The starting design is a 76-residue minibinder whose two helices, joined by a loop, lie along the helices of its target, the exodeoxyribonuclease 7 small subunit from Cyanobacteriota.

Target: MVFPKESKDWNYETAISSVEEMIQKIESGDLPLETVFSQFELAVEQVNQCEQFLNQGMGKMNLMIETLEDCEEEF

Starting design: MKKRKKKIKNFLKKFLKDNKIIINRLIRMLKALDKYPISKSIKKIFKKELRKKLRRMLIQAQQVEEMIEKVDKIDN

The predicted pose of the binder on its target:
């Protein structure tokens, strides 16, 4: 279970969509160079937040798997 | 327990999917970076940071794949 670390202003699904939109704009080649830098840095920050969200969920998933193993051992 | 096992497995599969989406985004950012006429020194700094993140995400994907296999081996 991924715990609710999301805030009113930040949500994982929205962040992933925003990163996709930023990448598509960068890939289009239509952006001025100065705009590309700002968009790139924004995309990196959103990826960082997504990575942190997934890392925290990983710890919880390991605990949940251990619970399954414990039940099996108890028989 | 079969129901708990299935729920945990579905969670892990969603993690793997989300992880692969981020990996795809990082690869595309690396390719886009080569496309723009920026100085070699700035490009090198950005590439180093993006490659570091990509390596971490690839390791996580392998770990999640191993977790899925572990759950599959748990009886019932």
């Amino acid at each position: 279970m991924v715990f609710p670390k999301e805030s009113k202003d930040w949500n994982y699904e929205t962040a992933i969509s925003s990163v996709e939109e930023m990448i598509q704009k960068i890939e289009s080649g239509d952006l001025p160079l100065e705009t590309v830098f700002s968009q790139f840095e924004l995309a990196v920050e959103q990826v960082n937040q997504c990575e942190q969200f997934l890392n925290q969920g990983m710890g919880k998933m390991n605990l949940m798997i251990e619970t399954l193993e414990d039940c099996e051992e108890e028989f | 327990m079969k129901k708990r096992k299935k729920k945990i497995k579905n969670f892990l599969k969603k993690f793997l999917k989300d992880n692969k989406i981020i990996i795809n985004r990082l690869i595309r950012m690396l390719k886009a970076l080569d496309k723009y006429p920026i100085s070699k020194s700035i490009k090198k700094i950005f590439k180093k940071e993006l490659r570091k993140k990509l390596r971490r995400m690839l390791i996580q994907a392998q770990q999640v794949e191993e977790m899925i296999e572990k759950v599959d081996k748990i009886d019932n």

The interface is largely hydrophobic, edged by salt bridges to target glutamates. Every structure and binding effect described here is predicted by computation rather than measured. Each variant is made from, and compared with, the best design so far, called the current lead.

## Three changes in helix 1

Problem: Binder Ile8 rests on target Met64 and Leu68, Asn19 grazes target Leu54, and Ile21 meets target Ile16. What does I8E/N19G/I21V do?

Solution: The variant ranks lower and is dropped. It cannot be placed reliably on the target, so its contacts are unknown. Charge in a hydrophobic patch or a helix-loosening glycine could be responsible.

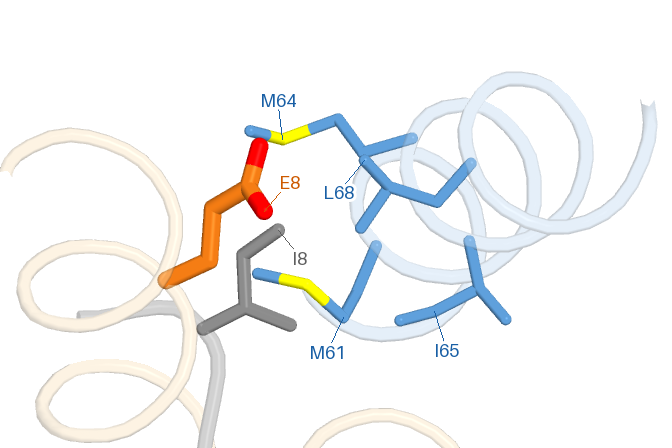
I8E beside target Met64 and Leu68, with the old side chain gray, the new one orange and target residues blue. Here and below, any dashes link polar atoms that lie close in one sampled model; some don't hold up in repeat predictions, and the text doesn't count them.

## Leucine at position 25

Problem: Binder Arg25 lies against target Val19, Glu20 and Ile23, forming a salt bridge with the glutamate. How does R25L fare?

Solution: Predicted binding is improved, making this the current lead. Leucine keeps the same neighbours without the salt bridge, suggesting that this mostly nonpolar patch values a hydrophobic fit over charge pairing.

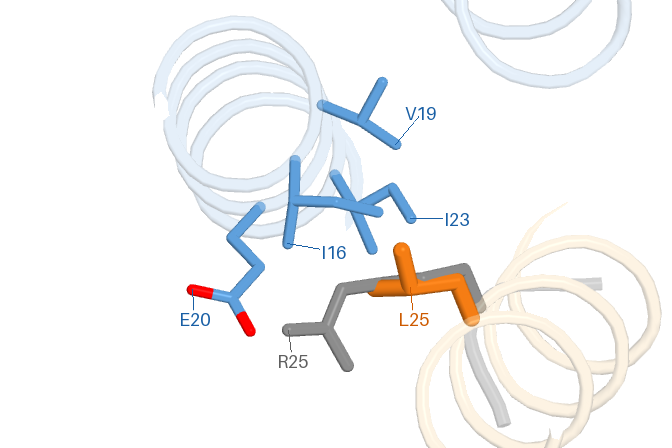
R25L with target Val19, Glu20 and Ile23.

## Both ends of helix 2

Problem: In the current lead, binder Phe46 has no persistent contact, and Lys70 pairs with target Glu69. What follows from F46M/K70R?

Solution: It ranks far higher, and both changes are kept. Met46 settles against target Phe37 and Phe40. Arg70 retains the salt bridge, hydrogen-bonds to target Asn62 and touches Ile65. Methionine's flexibility and arginine's reach may both help. Elsewhere, binder Ala32 now meets target Ile26 and Glu27.

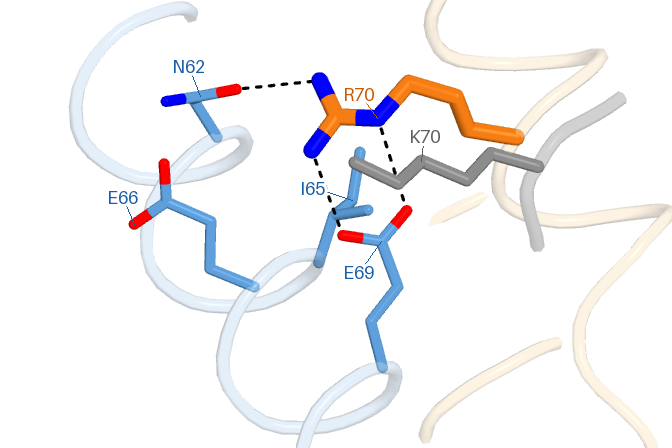
K70R with target Asn62, Ile65 and Glu69.

## Nonpolar side chains at 36 and 70

Problem: In the binder's loop, Tyr36 hydrogen-bonds to the backbone of target Ile26 and Gly29 and nestles against Leu31 and Val36. Arg70 engages target Asn62, Ile65 and Glu69. What about Y36L/R70M?

Solution: This variant scores below the current lead. Leu36 reaches only target Val36, and Met70 just brushes target Glu69. Losing polar bonds at either site could explain the drop.

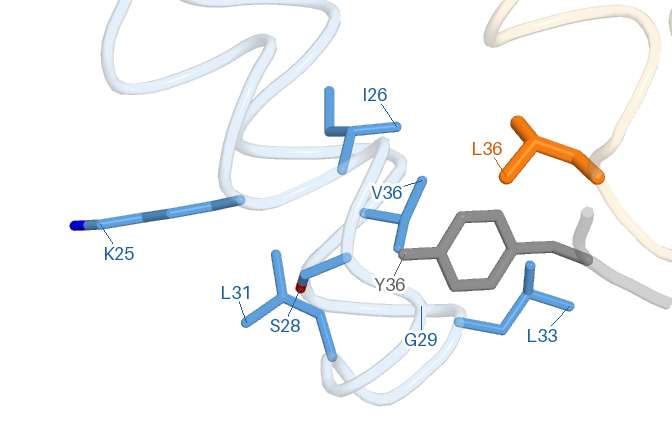
Y36L with target Ile26, Gly29, Leu31 and Val36.

## Positions 18, 19 and 33

Problem: Binder Asp18 touches target Tyr12 and Leu54, Asn19 skims that leucine, and binder Leu33 meets target Phe40. Does D18G/N19S/L33I matter?

Solution: Predicted binding is essentially unchanged, so the current lead stays. Gly18 and Ser19 make only faint contact, while Ile33 still meets target Phe40. The lost contacts may be minor, or offset by new ones such as binder Phe15 against target Phe53.

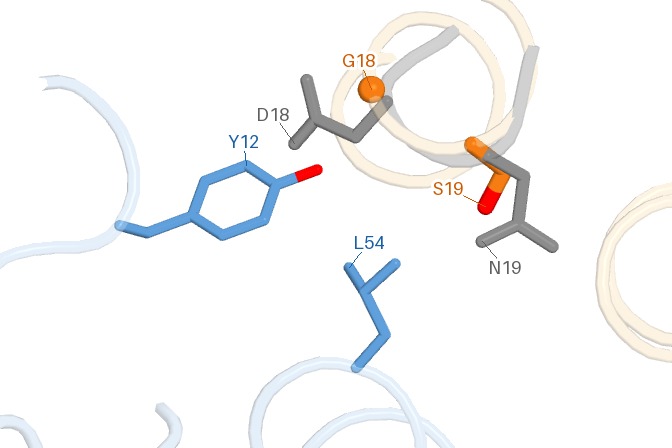
D18G/N19S with target Tyr12 and Leu54.

## From the loop into helix 2

Problem: Binder Ile38 covers target Leu33 and Phe37, Met46 covers target Phe37 and Phe40, and Arg56 pairs with target Glu51. Where does I38T/M46W/R56N rank?

Solution: It ranks worse. Trp46 still touches both phenylalanines, but Thr38 has no lasting contact and Asn56 loses the salt bridge. Those losses are plausible causes, though tryptophan's bulk may contribute.

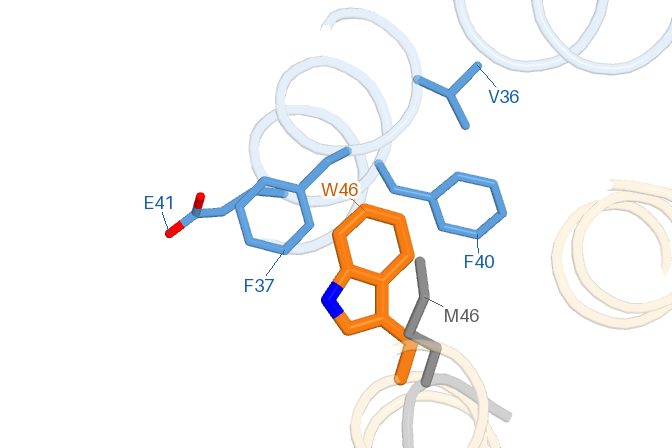
M46W with target Phe37 and Phe40.

## Positions 15, 36 and 73

Problem: Binder Phe15 lies over target Leu54, Gly57 and Met58, Tyr36 bonds to the target backbone, and Lys73 hardly reaches target Glu72. What does F15M/Y36F/K73N bring?

Solution: Predicted binding is reduced. Met15 keeps the same partners, and Asn73 has none. Phe36 touches target Leu33 and Val36 but lacks the hydroxyl needed for the backbone bonds, which is the likeliest cause.

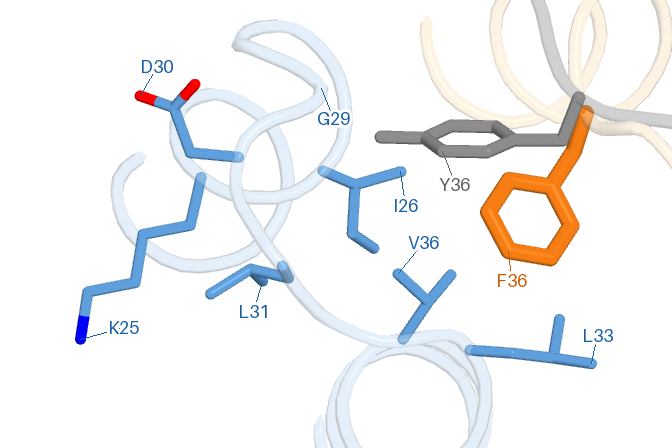
Y36F with target Ile26, Gly29, Leu33 and Val36.

## The middle of helix 2

Problem: Binder Glu49 only grazes target Phe40 and Val44, while Gln60 leans on target Met58. How does E49R/Q60I compare?

Solution: It is predicted to bind better and becomes the current lead. Arg49 forms a salt bridge with target Glu41, and Ile60 stays against target Met58. A positive charge should suit this acidic target, and isoleucine its nonpolar neighbour, but neither change is tested alone.

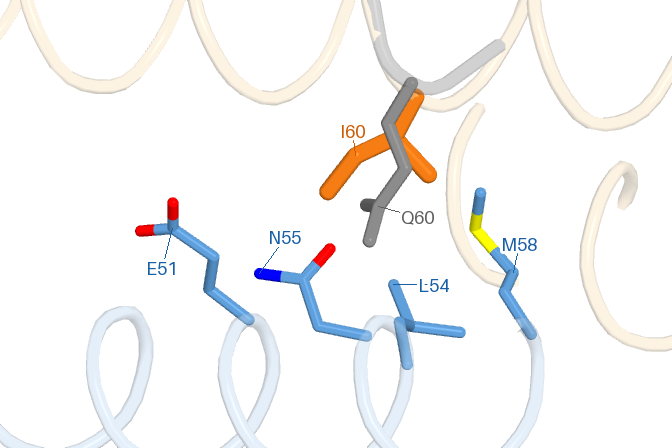
Q60I with target Leu54, Asn55 and Met58.

## Positions 32, 36 and 70

Problem: Binder Ala32 sits against target Ile26 and Glu27, near the backbone bonds of binder Tyr36. Arg70 holds target Asn62, Ile65 and Glu69. What happens with A32E/Y36N/R70Y?

Solution: The variant ranks far lower. Glu32 brings like charge close to target Glu27, Asn36 makes only glancing contact, and Tyr70 touches target Glu69 without a salt bridge. All three may contribute.

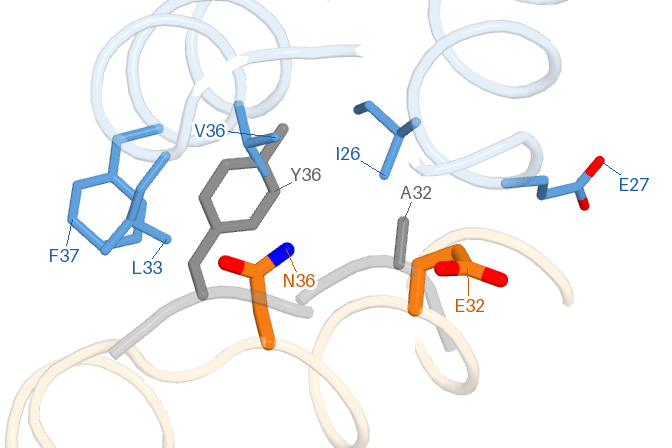
A32E/Y36N with target Ile26, Glu27 and Val36, the old binder laid onto the new pose.

## Glutamate in the loop

Problem: Binder Tyr36 fits among target Ile26, Gly29, Leu31 and Val36. What does Y36E do alone?

Solution: It is predicted to bind far worse. Glu36 keeps only target Val36, and binder Ala32 and Lys35 lose their hold nearby. Glutamate cannot donate hydrogen bonds to backbone carbonyls or replace a ring's packing, which probably loosens the whole region.

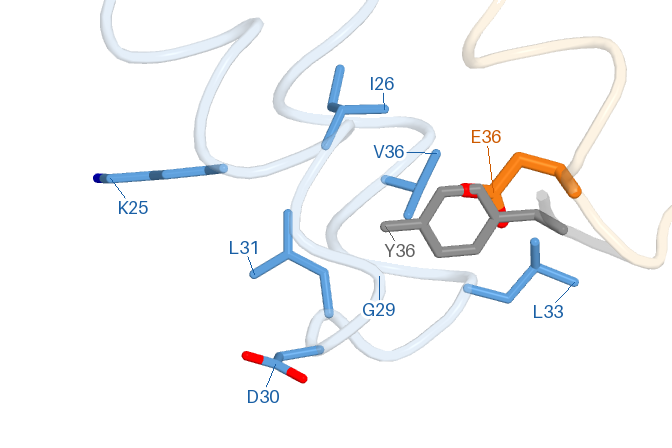
Y36E with target Ile26, Gly29, Leu31 and Val36.

## Tryptophan at 32, asparagine at 75

Problem: Binder Ala32 adjoins target Ile26 and Glu27, and Asp75 sits near the like-charged target Glu72. How does A32W/D75N score?

Solution: It scores below the current lead. Trp32 adds contact with target Val36 and Asn75 removes the charge conflict, but binder Lys35 and Tyr36 lose hydrogen bonding to the target backbone, and Arg28 loses its bridge to target Glu20. The large ring may displace its neighbours.

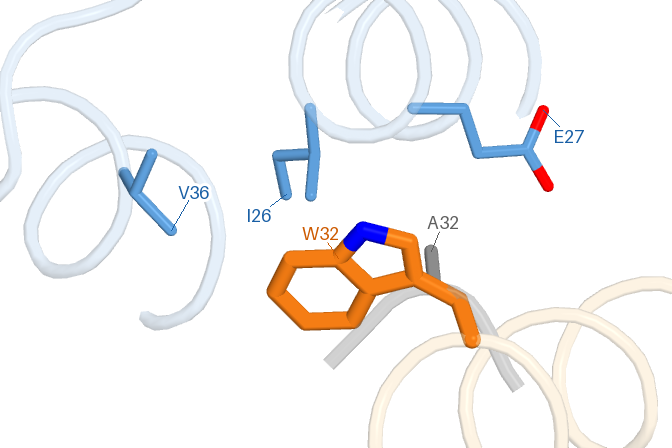
A32W with target Ile26, Glu27 and Val36.

## Near the amino terminus

Problem: Binder Arg4 rests on target Leu68, which Lys5 only skims. Does R4A/K5R make a difference?

Solution: The ranking is about level, and the changes are not kept. Both new residues touch target Leu68 lightly, suggesting that the original arginine contact adds little.

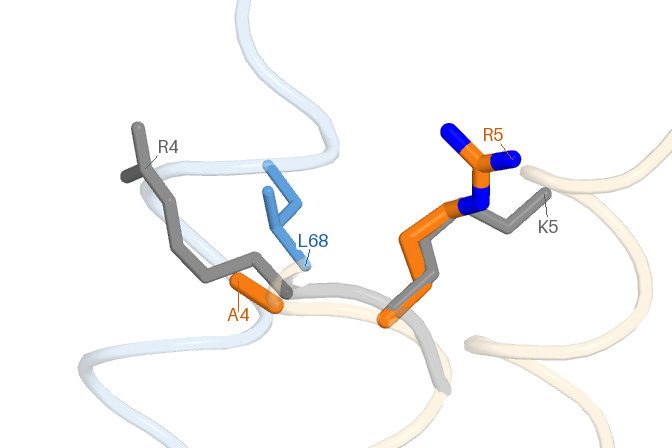
R4A/K5R with target Leu68.

## The first turns of helix 1

Problem: Binder Arg4 meets target Leu68, Lys7 has no regular partner, and Phe11 meets target Met61. What comes of R4M/K7M/F11V?

Solution: It scores above the current lead and replaces it. Met4 and Val11 keep those partners, Met7 reaches target Met64, and binder Ile8 gains target Met61. A more continuous hydrophobic face is a likely reason, although the changes cannot be credited separately.

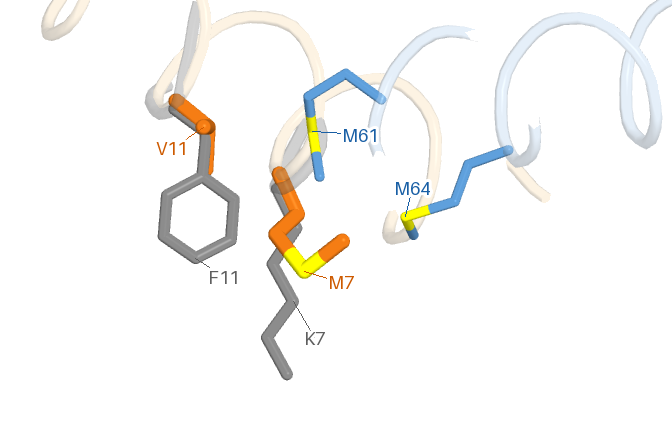
K7M/F11V with target Met61 and Met64.

## Branched side chains at 15 and 29

Problem: Binder Phe15 covers target Leu54, Gly57 and Met58, while Met29 contacts target Ile23, Phe40 and Ala43. How does F15I/M29L fare?

Solution: Predicted binding is about the same, and the current lead stands. Ile15 keeps the same neighbours, and Leu29 trades target Ala43 for Ile26. Both sites seem to tolerate another hydrophobic shape.

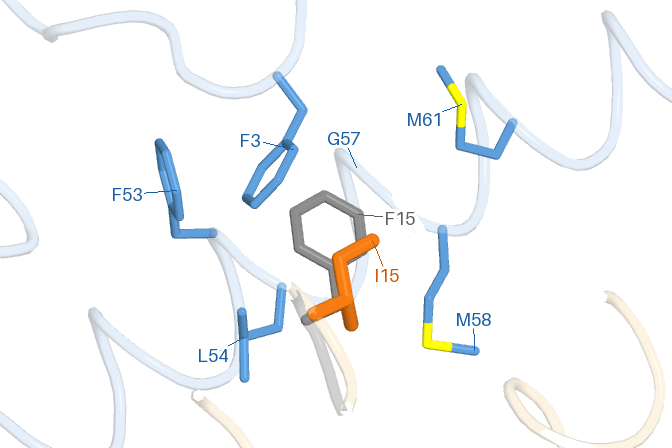
F15I with target Leu54, Gly57 and Met58.

## Positions 15, 36 and 37

Problem: Binder Phe15 lies on target Leu54, Gly57 and Met58, Tyr36 bonds to target Ile26 and Gly29, and Pro37 brushes target Leu33. What about F15L/Y36W/P37V?

Solution: It ranks far worse. Leu15 preserves its site's contacts, but Val37 has no stable partner, and Trp36 touches target Ile26, Leu33 and Val36 without the backbone bonds. Their loss probably matters, and removing proline may also relax the loop.

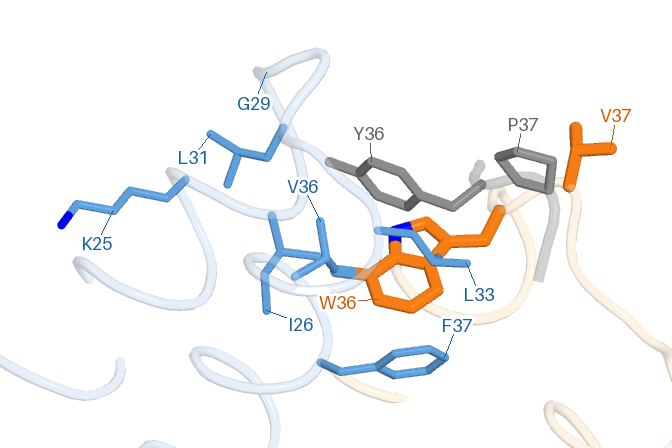
Y36W/P37V with target Ile26, Gly29, Leu33 and Val36.

## Two lysines and an asparagine

Problem: Binder Arg28 bridges to target Glu20 and Glu27, Tyr36 bonds to target Ile26 and Gly29, and Asp75 makes a backbone hydrogen bond with target Glu72. Where does R28K/Y36K/D75N land?

Solution: Predicted binding is reduced. Lys28 keeps only target Ile23, and Lys36 only target Ile26, including that backbone bond. Asn75 adds a hydrogen bond to target Glu72, apparently too little to offset the missing salt bridges and ring.

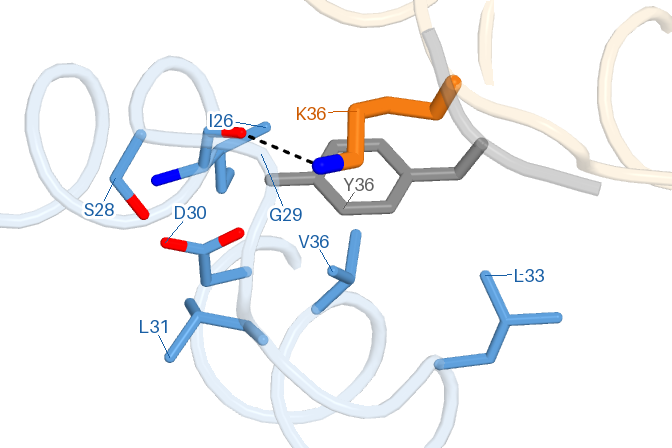
Y36K with target Ile26, Gly29, Leu31 and Val36.

## Methionine at 32, serine at 75

Problem: Binder Ala32 tucks against target Ile26 and Glu27, and Asp75 lies beside target Glu72. What does A32M/D75S do?

Solution: The variant ranks lower. Met32 keeps alanine's partners and Ser75 adds a hydrogen bond to target Glu72, but binder Lys35 loses its bond to the backbone of target Glu27. As with tryptophan, crowding at position 32 is a plausible cause.

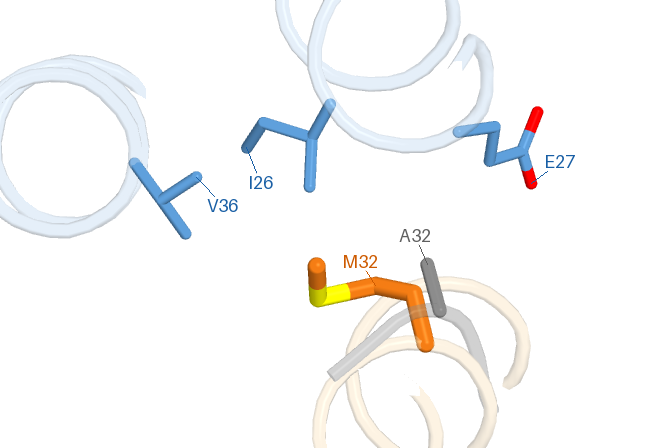
A32M with target Ile26, Glu27 and Val36.

## Alanine at 64, proline at 75

Problem: Binder Val64 touches target Met58, and Asp75 has its backbone bond with target Glu72. How does V64A/D75P compare?

Solution: It scores about even and is not adopted. Ala64 still meets target Met58, though binder Ile60 and Gln63 no longer do. Pro75 rests on target Glu72 with neither the bond nor the like charge, so small gains and losses may cancel.

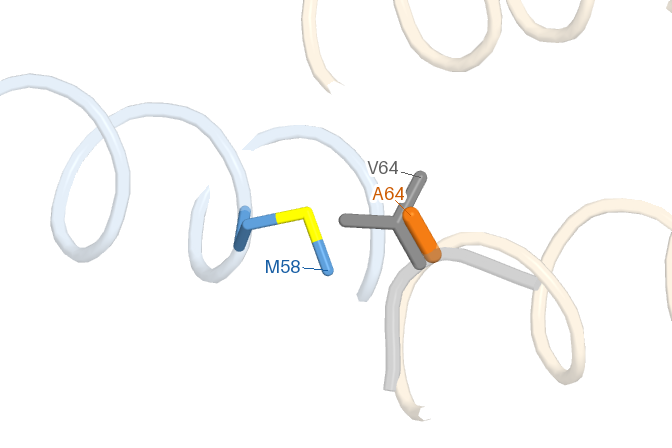
V64A with target Met58.

## What the target wants

The best design carries R4M/K7M/F11V/R25L/F46M/E49R/Q60I/K70R. It ranks far higher than the start, and its interface is predicted with confidence.

Final design: MKKMKKMIKNVLKKFLKDNKIIINLLIRMLKALDKYPISKSIKKIMKKRLRKKLRRMLIIAQQVEEMIERVDKIDN

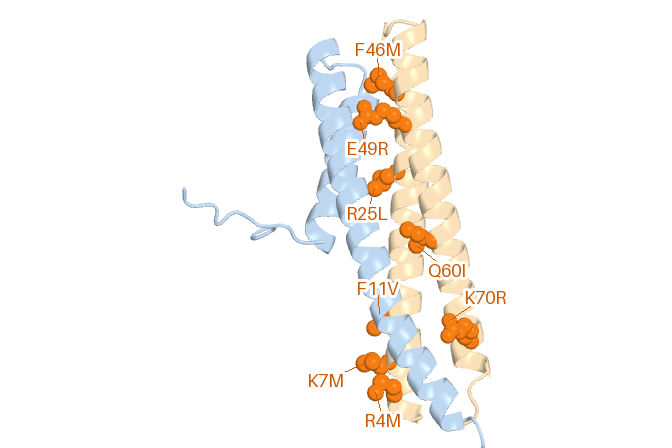
The whole final complex, with the target pale blue, the binder pale orange and side chains that differ from the start as orange spheres.

The predictions favor a long hydrophobic face. Binder positions 4, 7, 8 and 11 cover the target stretch from Met61 to Leu68, positions 15 and 60 flank target Met58, and positions 29, 38 and 46 gather around target Phe37 and Phe40. Aliphatic side chains or methionine suit these sites, as does phenylalanine at 15. Leucine at 25, against target Val19 and Ile23, is the only gain traced to a single change.

Along the edges they favor positive charge, with binder arginines at 28, 49, 56 and 70 pairing with target glutamates. In the loop they favor tyrosine at 36, which combines ring packing with hydrogen bonds to the target backbone. Every variant replacing it ranks lower, although only glutamate is tested alone. Nearby, position 32 appears best left as alanine.

The predictions argue against replacing that tyrosine and, less directly, against bulk or negative charge at 32, polar side chains at 8 or 38, and giving up the salt bridges at 28, 56 and 70.